Changing a nanobody's interface with a four helix bundle protein

The starting design is a 113-residue nanobody that sits against helices of its target, a four helix bundle protein from Phycisphaerales.

Target sequence: MGRLKAEFIDRVENFSHRVMDVAETLESQHRSWRIIDQMIGAGSSVGANVCESDEALSRKDFAKGLGIALKELGEARYWLRFVVRRRWLPSRRLDLLQKEAIEIKRILGAMVTRTNRNSKAVR

Starting nanobody sequence: QVQLVESGGGLVQPGRSLRLSCAASGYTLEYYLTAWYRQAPGKQRELVASITSFGNTDYADSVKGRFTISRDNGKNTVYLQMNSLKPEDTAVYYCNVGVDRYWGQGTQVTVSS

A model of the two together, with the target as the first chain:
Amino acid sequence: MGRLKAEFIDRVENFSHRVMDVAETLESQHRSWRIIDQMIGAGSSVGANVCESDEALSRKDFAKGLGIALKELGEARYWLRFVVRRRWLPSRRLDLLQKEAIEIKRILGAMVTRTNRNSKAVR
Amino acid sequence: QVQLVESGGGLVQPGRSLRLSCAASGYTLEYYLTAWYRQAPGKQRELVASITSFGNTDYADSVKGRFTISRDNGKNTVYLQMNSLKPEDTAVYYCNVGVDRYWGQGTQVTVSS
């Protein structure tokens, strides 16, 4: 039994796969492989770091892993905005994914804040 | 396994109302982002409304003020209340859970005289 609800892990893994879908679409359009590679890295790392944090042995490692996932999510969100601003995909194609990224950010942020608060509560 | 069952579609006159339902099994809707899409003949599927796990809602400009998305966590069901229906609302309406991950089979809504 890990530190996270199974539904949340599934949700974040799904997010990583949806970012991969965007990257594959851009690849089929022959867009910049450098940007596609950055998107793949950031998007996949969100899921990977959340899954790793679920198995953390300490609250400190749990919060650190979620912090890394938040950083990667921030980068993934940047590239999604980039794609929309460049009009490489219509904004309506990415609306739901961008909303999901914001929701995951809020959940992860609340978890990190709560975990850090509990670690500091001693004394 | 996840199943999404849409219902509530039909043929109605302009100006009337319909309520669509999406009942889920194998997935607890409370924890996920859920959306309604629609696809008219010959057109691309478009996002109509969404509701987040926090209950935040959003709507396409074409339906704002007329459509309302809601969720009943106890029934594991998402609704789309469609008021003041117009012929341009004619489409197959699809329930989506998990950002394009799971789709229902769709329910037809036809608005015509």

Residues are numbered sequentially along each chain, without an antibody numbering scheme. The nanobody's CDR1 and CDR3 loops reach the target's stretch from E7 to R18. CDR2 lies against the target's K99, E103 and I107, while residues from the framework and both other loops gather around the target's L96.

Every structure here is a model, and every gain, loss or tie is calculated rather than measured. Each candidate is made from the best design so far, the incumbent, and compared with it.

1. What does Y32Q do in CDR1? The binder's Y32 hydrogen-bonds to the target's D10 and rests against R11. Predicted affinity increases, and this candidate becomes the incumbent. Q32 only grazes the target's E7 and R11, and the binder's Y31 loses its packing against E7. These sparser contacts do not explain the gain.

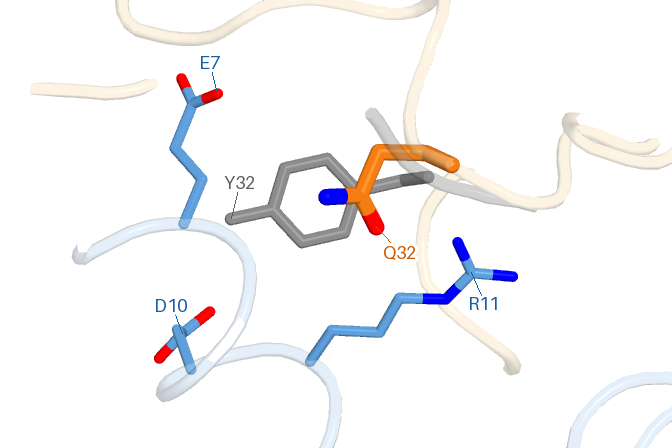
Y32Q beside the target's E7, D10 and R11, with the old side chain gray, the new one orange and target residues blue. Here and below, any dashes link polar atoms that lie close in one sampled model; the discussion ignores those that don't recur across predictions.

2. What follows from pairing T28N with F54Y? The binder's T28 brushes the target's E7, while F54 in CDR2 lies against the target's E103, R106 and I107. The pair is predicted to impair binding greatly. N28 finds no lasting partner, and Y54 keeps only I107. The reduced packing may matter, but this candidate cannot separate the two changes.

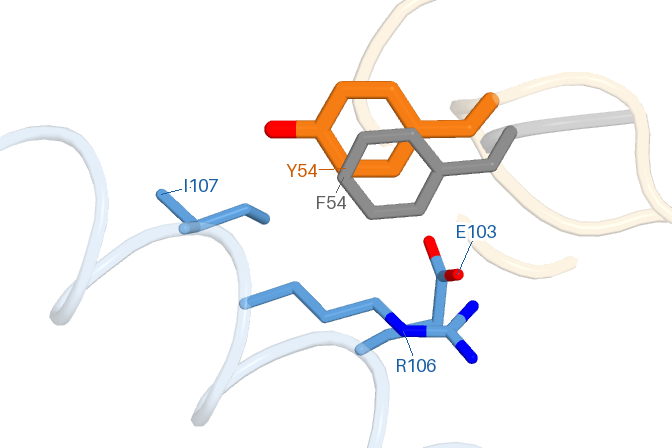
F54Y with the target's E103, R106 and I107.

3. How do S50R and F54L fare together? In CDR2, S50 lightly touches the target's L96 and K99, and F54 covers E103, R106 and I107. The calculation strongly disfavors the combination. It yields no reliable bound arrangement, so there are no new contacts to interpret and neither change can be singled out.

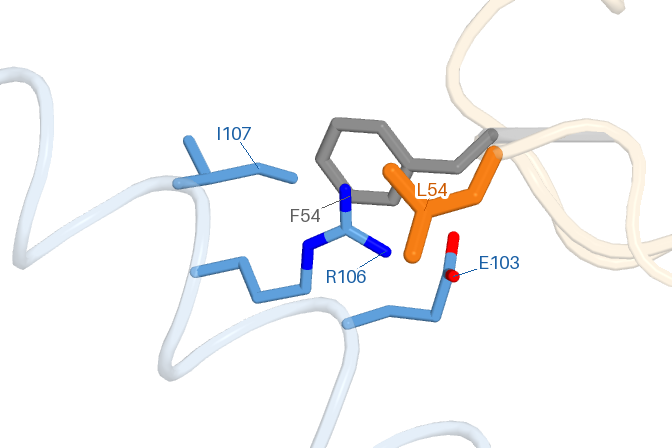
F54L laid onto the earlier design's pose, with the target's E103, R106 and I107.

4. What about tyrosines in two loops, G26Y and V99Y? The binder's G26 has no regular contact with the target, whereas its V99 in CDR3 nestles against the target's R18, L96 and E100. Predicted affinity decreases sharply, and the model cannot place the nanobody with confidence. A large ring may crowd the valine's site, or losing glycine may strain CDR1.

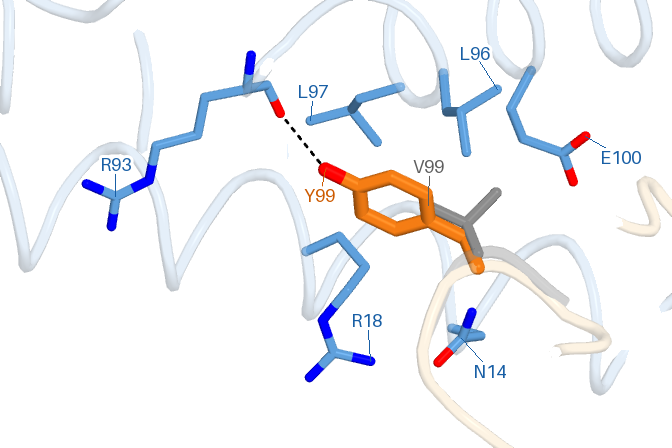
V99Y near the target's N14, R18, R93, L96, L97 and E100.

5. What does S50R do alone? The small serine sits just within reach of the target's L96 and K99. This change is expected to hurt badly, and again no dependable pose emerges. A long, positive side chain probably fits poorly beside a leucine and a lysine. S50R could therefore account for the loss in candidate 3 without any contribution from F54L.

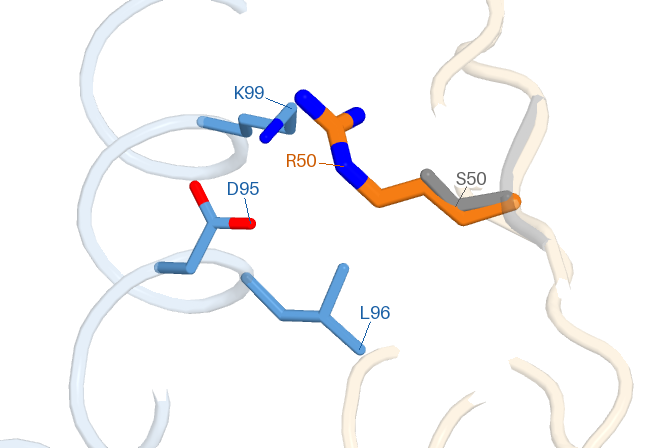
S50R laid onto the earlier design's pose, with the target's D95, L96 and K99.

6. And F54Y alone? It adds a hydroxyl to the binder ring that spans the target's E103, R106 and I107. The calculation disfavors it. Y54 retains only the I107 contact, suggesting that the hydroxyl shifts the ring off part of its seat. The loss is smaller than in candidate 2, so T28N probably added a cost there.

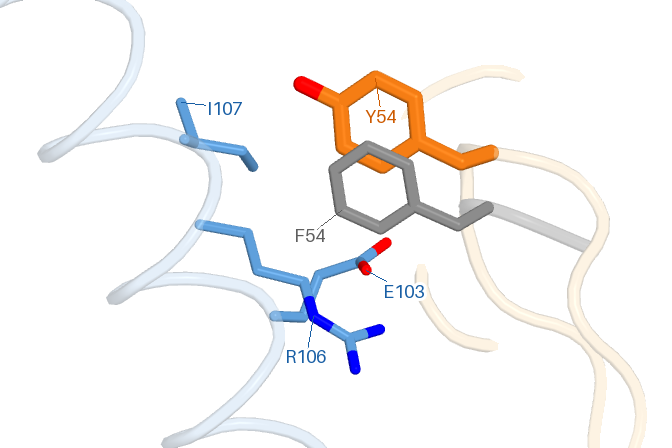
The single change F54Y beside the target's E103, R106 and I107.

7. How does N56R behave in CDR2? The binder's N56 makes only glancing contact with the target's R106. A large decrease in affinity is predicted. R56 brings its positive charge close to that of R106, making repulsion a likely cause. Across the interface, the backbone hydrogen bond between the binder's G98 and the target's N14 also disappears.

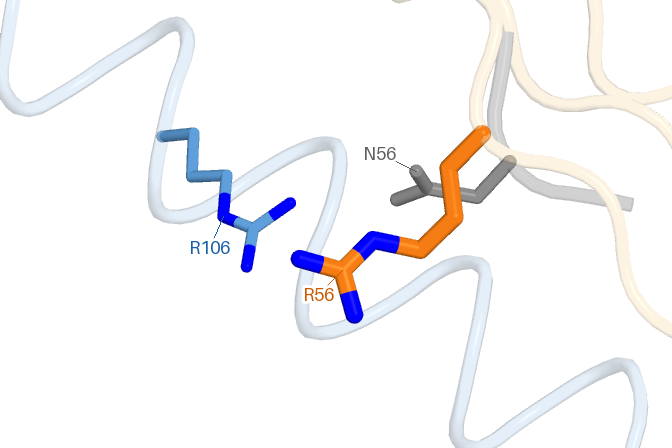
N56R next to the target's R106.

8. What happens with F54R? Arginine replaces the binder's aromatic contact with the target's E103, R106 and I107. Binding is predicted to be severely impaired, and the complex has no trustworthy pose. Although arginine could in principle pair with E103, it would also approach R106 and probably cover I107 less well than a nonpolar ring.

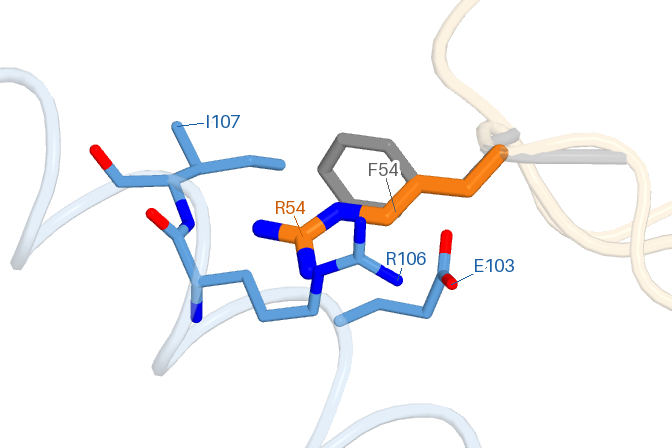
F54R laid onto the earlier design's pose, with the target's E103, R106 and I107.

9. What comes of combining F54Y and N56H? Both binder positions face the target's R106: N56 skims it, and F54 presses against it along with E103 and I107. The candidate is heavily disfavored by the calculation. Y54 now meets E103 and hydrogen-bonds to R106 but leaves I107, while H56 holds no consistent contact. The new bond apparently cannot replace the packing, and the drop exceeds that for F54Y alone, suggesting a further cost from histidine.

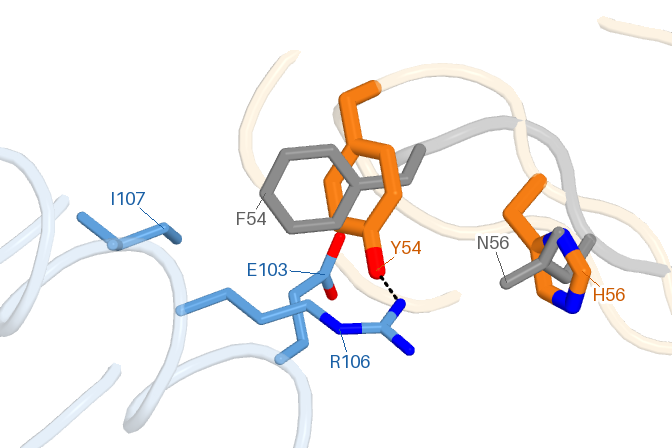
F54Y and N56H with the target's E103, R106 and I107.

10. What does G98N do in CDR3? The binder's G98, having no side chain, meets the target's N14 through a backbone hydrogen bond. Predicted affinity increases greatly, making this the new incumbent. N98 keeps that bond, packs against N14 and adds hydrogen bonds to the target's D10 and N14. A neutral amide can both donate and accept hydrogen bonds, which likely suits this polar site.

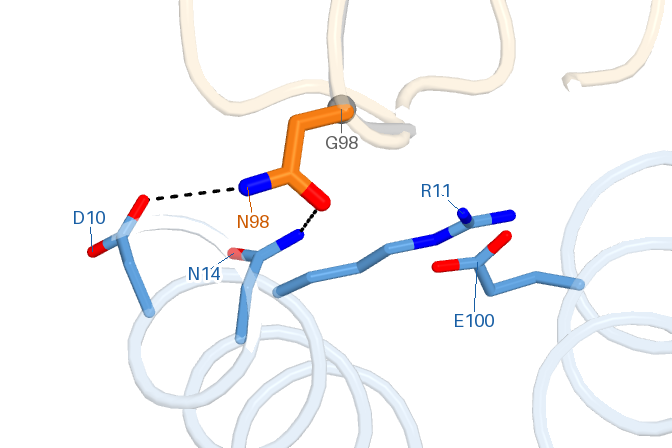
G98N among the target's D10, R11, N14 and E100.

11. How does the pair S50D and F54L fare? The binder's S50 is at the fringe of the target's L96 and K99, and F54 rests on E103, R106 and I107. Together the changes are expected to hurt considerably. D50 contacts L96 and forms a salt bridge with K99, while L54 touches E103 and R106 and makes a backbone hydrogen bond to E103, but misses I107. Either that lost contact or a carboxylate beside leucine could outweigh the salt bridge.

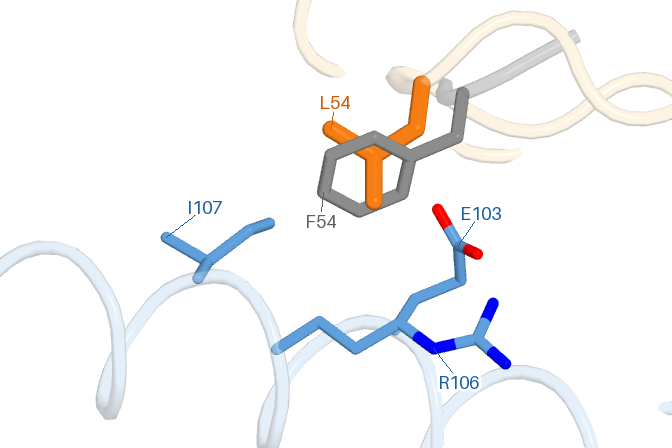
F54L beside the target's E103, R106 and I107.

12. What if F54L comes with V99N? The binder's F54 spans the target's E103, R106 and I107. Its V99 lies against the target's R18, L96 and E100 and now has a backbone hydrogen bond to N14. Predicted affinity decreases steeply. L54 again misses I107, and N99 touches only the target's L96 and L97, a nonpolar setting that probably suits an amide poorly. Each change gives up contacts, so their shares of the loss are unknown.

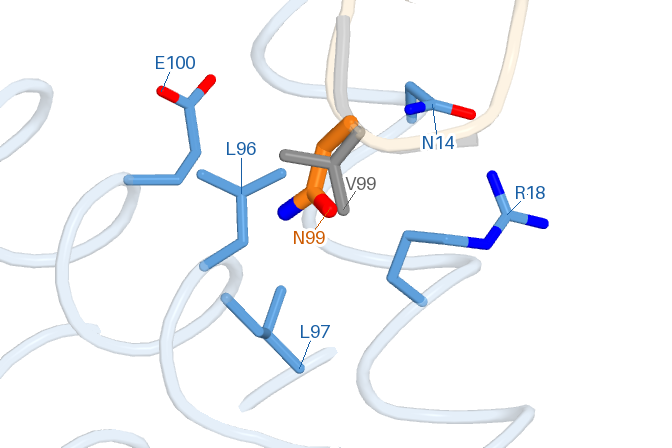
V99N with the target's N14, R18, L96, L97 and E100.

13. What is the effect of N98D? The binder's N98 hydrogen-bonds to the target's D10 and N14 and packs against N14, and aspartate has nearly the same shape. The calculation disfavors this change by a wide margin. D98 preserves the N14 contacts but places a negative charge near the target's D10 and E100, which probably repel it. The binder's Y27 and T28 also lose hold of the target's E7.

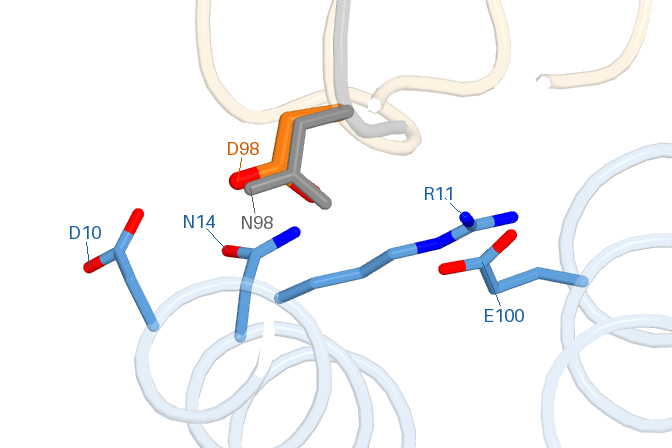
N98D among the target's D10, R11, N14 and E100.

14. What do Q32F and N56D do together? The binder's Q32 grazes the target's E7 and R11, and N56 just reaches R106. The pair is predicted to improve binding and is carried forward as the incumbent. F32 packs against E7 and R11, while D56 forms a salt bridge with R106 despite lying near the negative E103. Fuller packing and charge pairing may both contribute, though neither change is tested alone. The binder's Y31 gains a hydrogen bond to the target's K5, and N98 loses its bond to D10, so that bond appears dispensable.

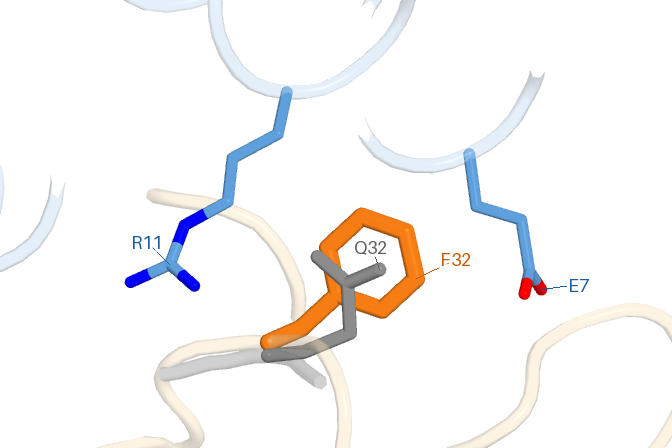
Q32F beside the target's E7 and R11.

15. What does F32R do to this incumbent? The binder's F32 lays its ring against the target's E7 and R11. The change is expected to hurt a great deal. R32 makes a salt bridge with the target's D10 but loses the ring's packing, and the binder's Y27, T28 and Y31 lose contacts with D10, E7 and K5, respectively. Since glutamine was tolerated with little packing, arginine's length or its charge near R11 may be what unsettles the loop.

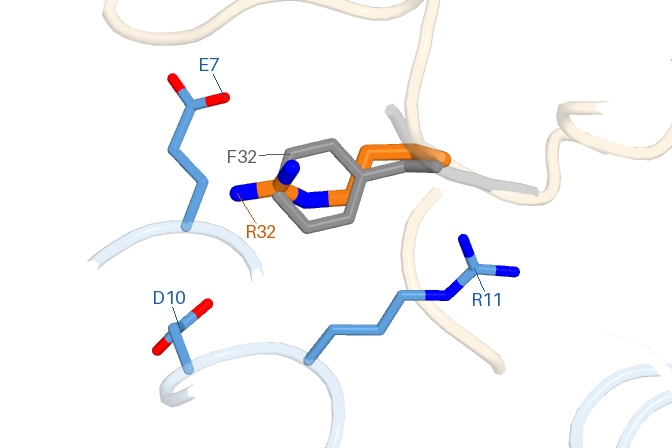
F32R with the target's E7, D10 and R11.

16. How do T52H and R101D fare? In CDR2, T52 sits against the target's E103 and hydrogen-bonds to it. In CDR3, R101 forms a salt bridge with the target's D10 and leans on N14. The calculation predicts much weaker binding and settles on no convincing pose. Reversing the charge opposite D10 could create repulsion, and histidine may be too bulky for threonine's place, but the effects cannot be separated.

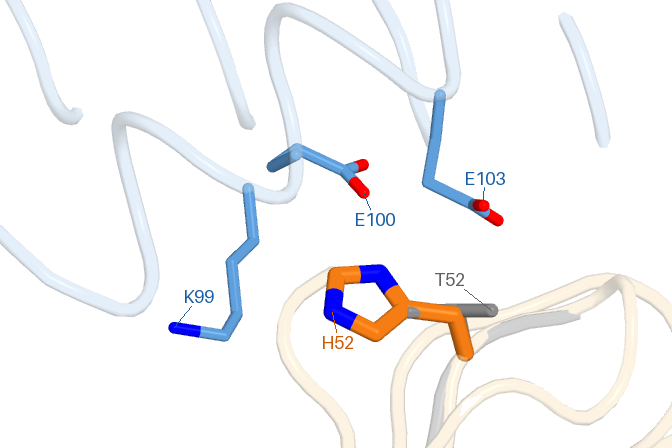
T52H laid onto the earlier design's pose, with the target's K99, E100 and E103.

17. What does F32Y do? It restores the starting tyrosine where the binder's F32 contacts the target's E7 and R11. Predicted affinity is essentially unchanged, so the incumbent stays. Y32 keeps both contacts and also touches and hydrogen-bonds to the target's D10. Meanwhile, the binder's T28 and Y31 lose their hydrogen bonds to E7 and K5, which may offset the addition.

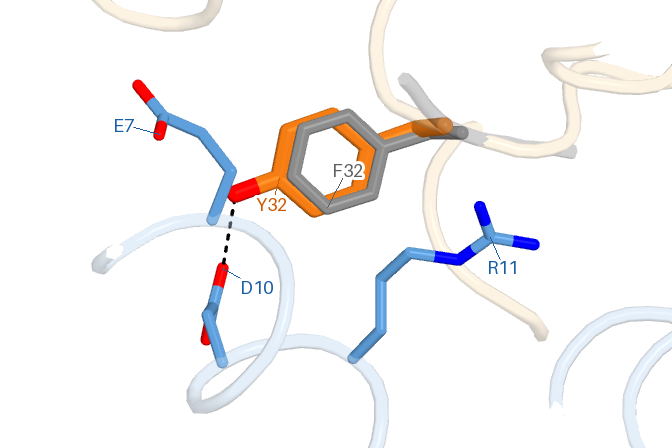
F32Y with the target's E7, D10 and R11.

The best design overall is candidate 14, which differs from the start by Y32F, N56D and G98N. Its modelled interface is confident, and its predicted affinity is far higher than the starting design's.

Final nanobody sequence: QVQLVESGGGLVQPGRSLRLSCAASGYTLEYFLTAWYRQAPGKQRELVASITSFGDTDYADSVKGRFTISRDNGKNTVYLQMNSLKPEDTAVYYCNVNVDRYWGQGTQVTVSS

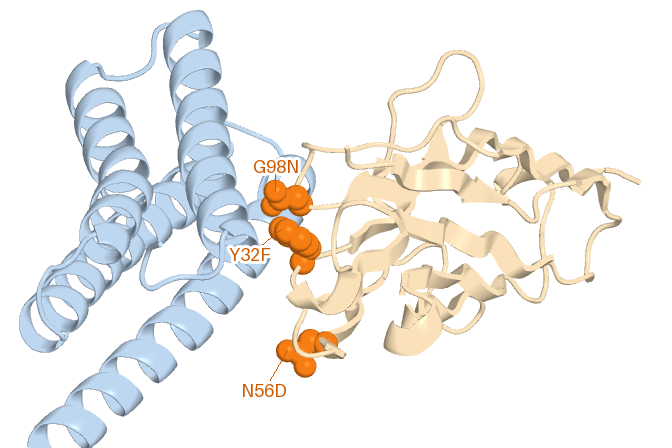
The final complex, with the target pale blue, the binder pale orange and the side chains that differ from the start as orange spheres.

Against this target, the predictions favor a neutral amide at binder position 98 to engage the target's N14, which is the largest predicted gain from a single change. They also favor phenylalanine at binder position 54, covering the target's E103, R106 and I107 together. The best design puts aspartate at 56 opposite the target's R106 and phenylalanine at 32 over its E7 and R11. Those two changes are supported only as a pair, and tyrosine then serves about equally well at 32.

Several retained residues carry the rest of the modelled interface. The binder's L33, Y37 and L47 give the target's L96 a largely nonpolar cover, and its compact V99 fits against the target's R18 and E100. The binder's small hydroxyl-bearing T52 and S53 hydrogen-bond to the target's E103, while its D58 and R101 pair with the target's K99 and D10. None of these is changed alone, so their individual worth is uncertain, though pairs that replace T52, V99 or R101 are all disfavored.

The predictions argue against arginine at binder positions 32, 50, 54 and 56, all near positive target residues, against aspartate at 98, between acidic ones, and against tyrosine at 54. They favor matching each side chain to its whole neighborhood, since a new salt bridge or hydrogen bond often fails to offset what is disturbed around it.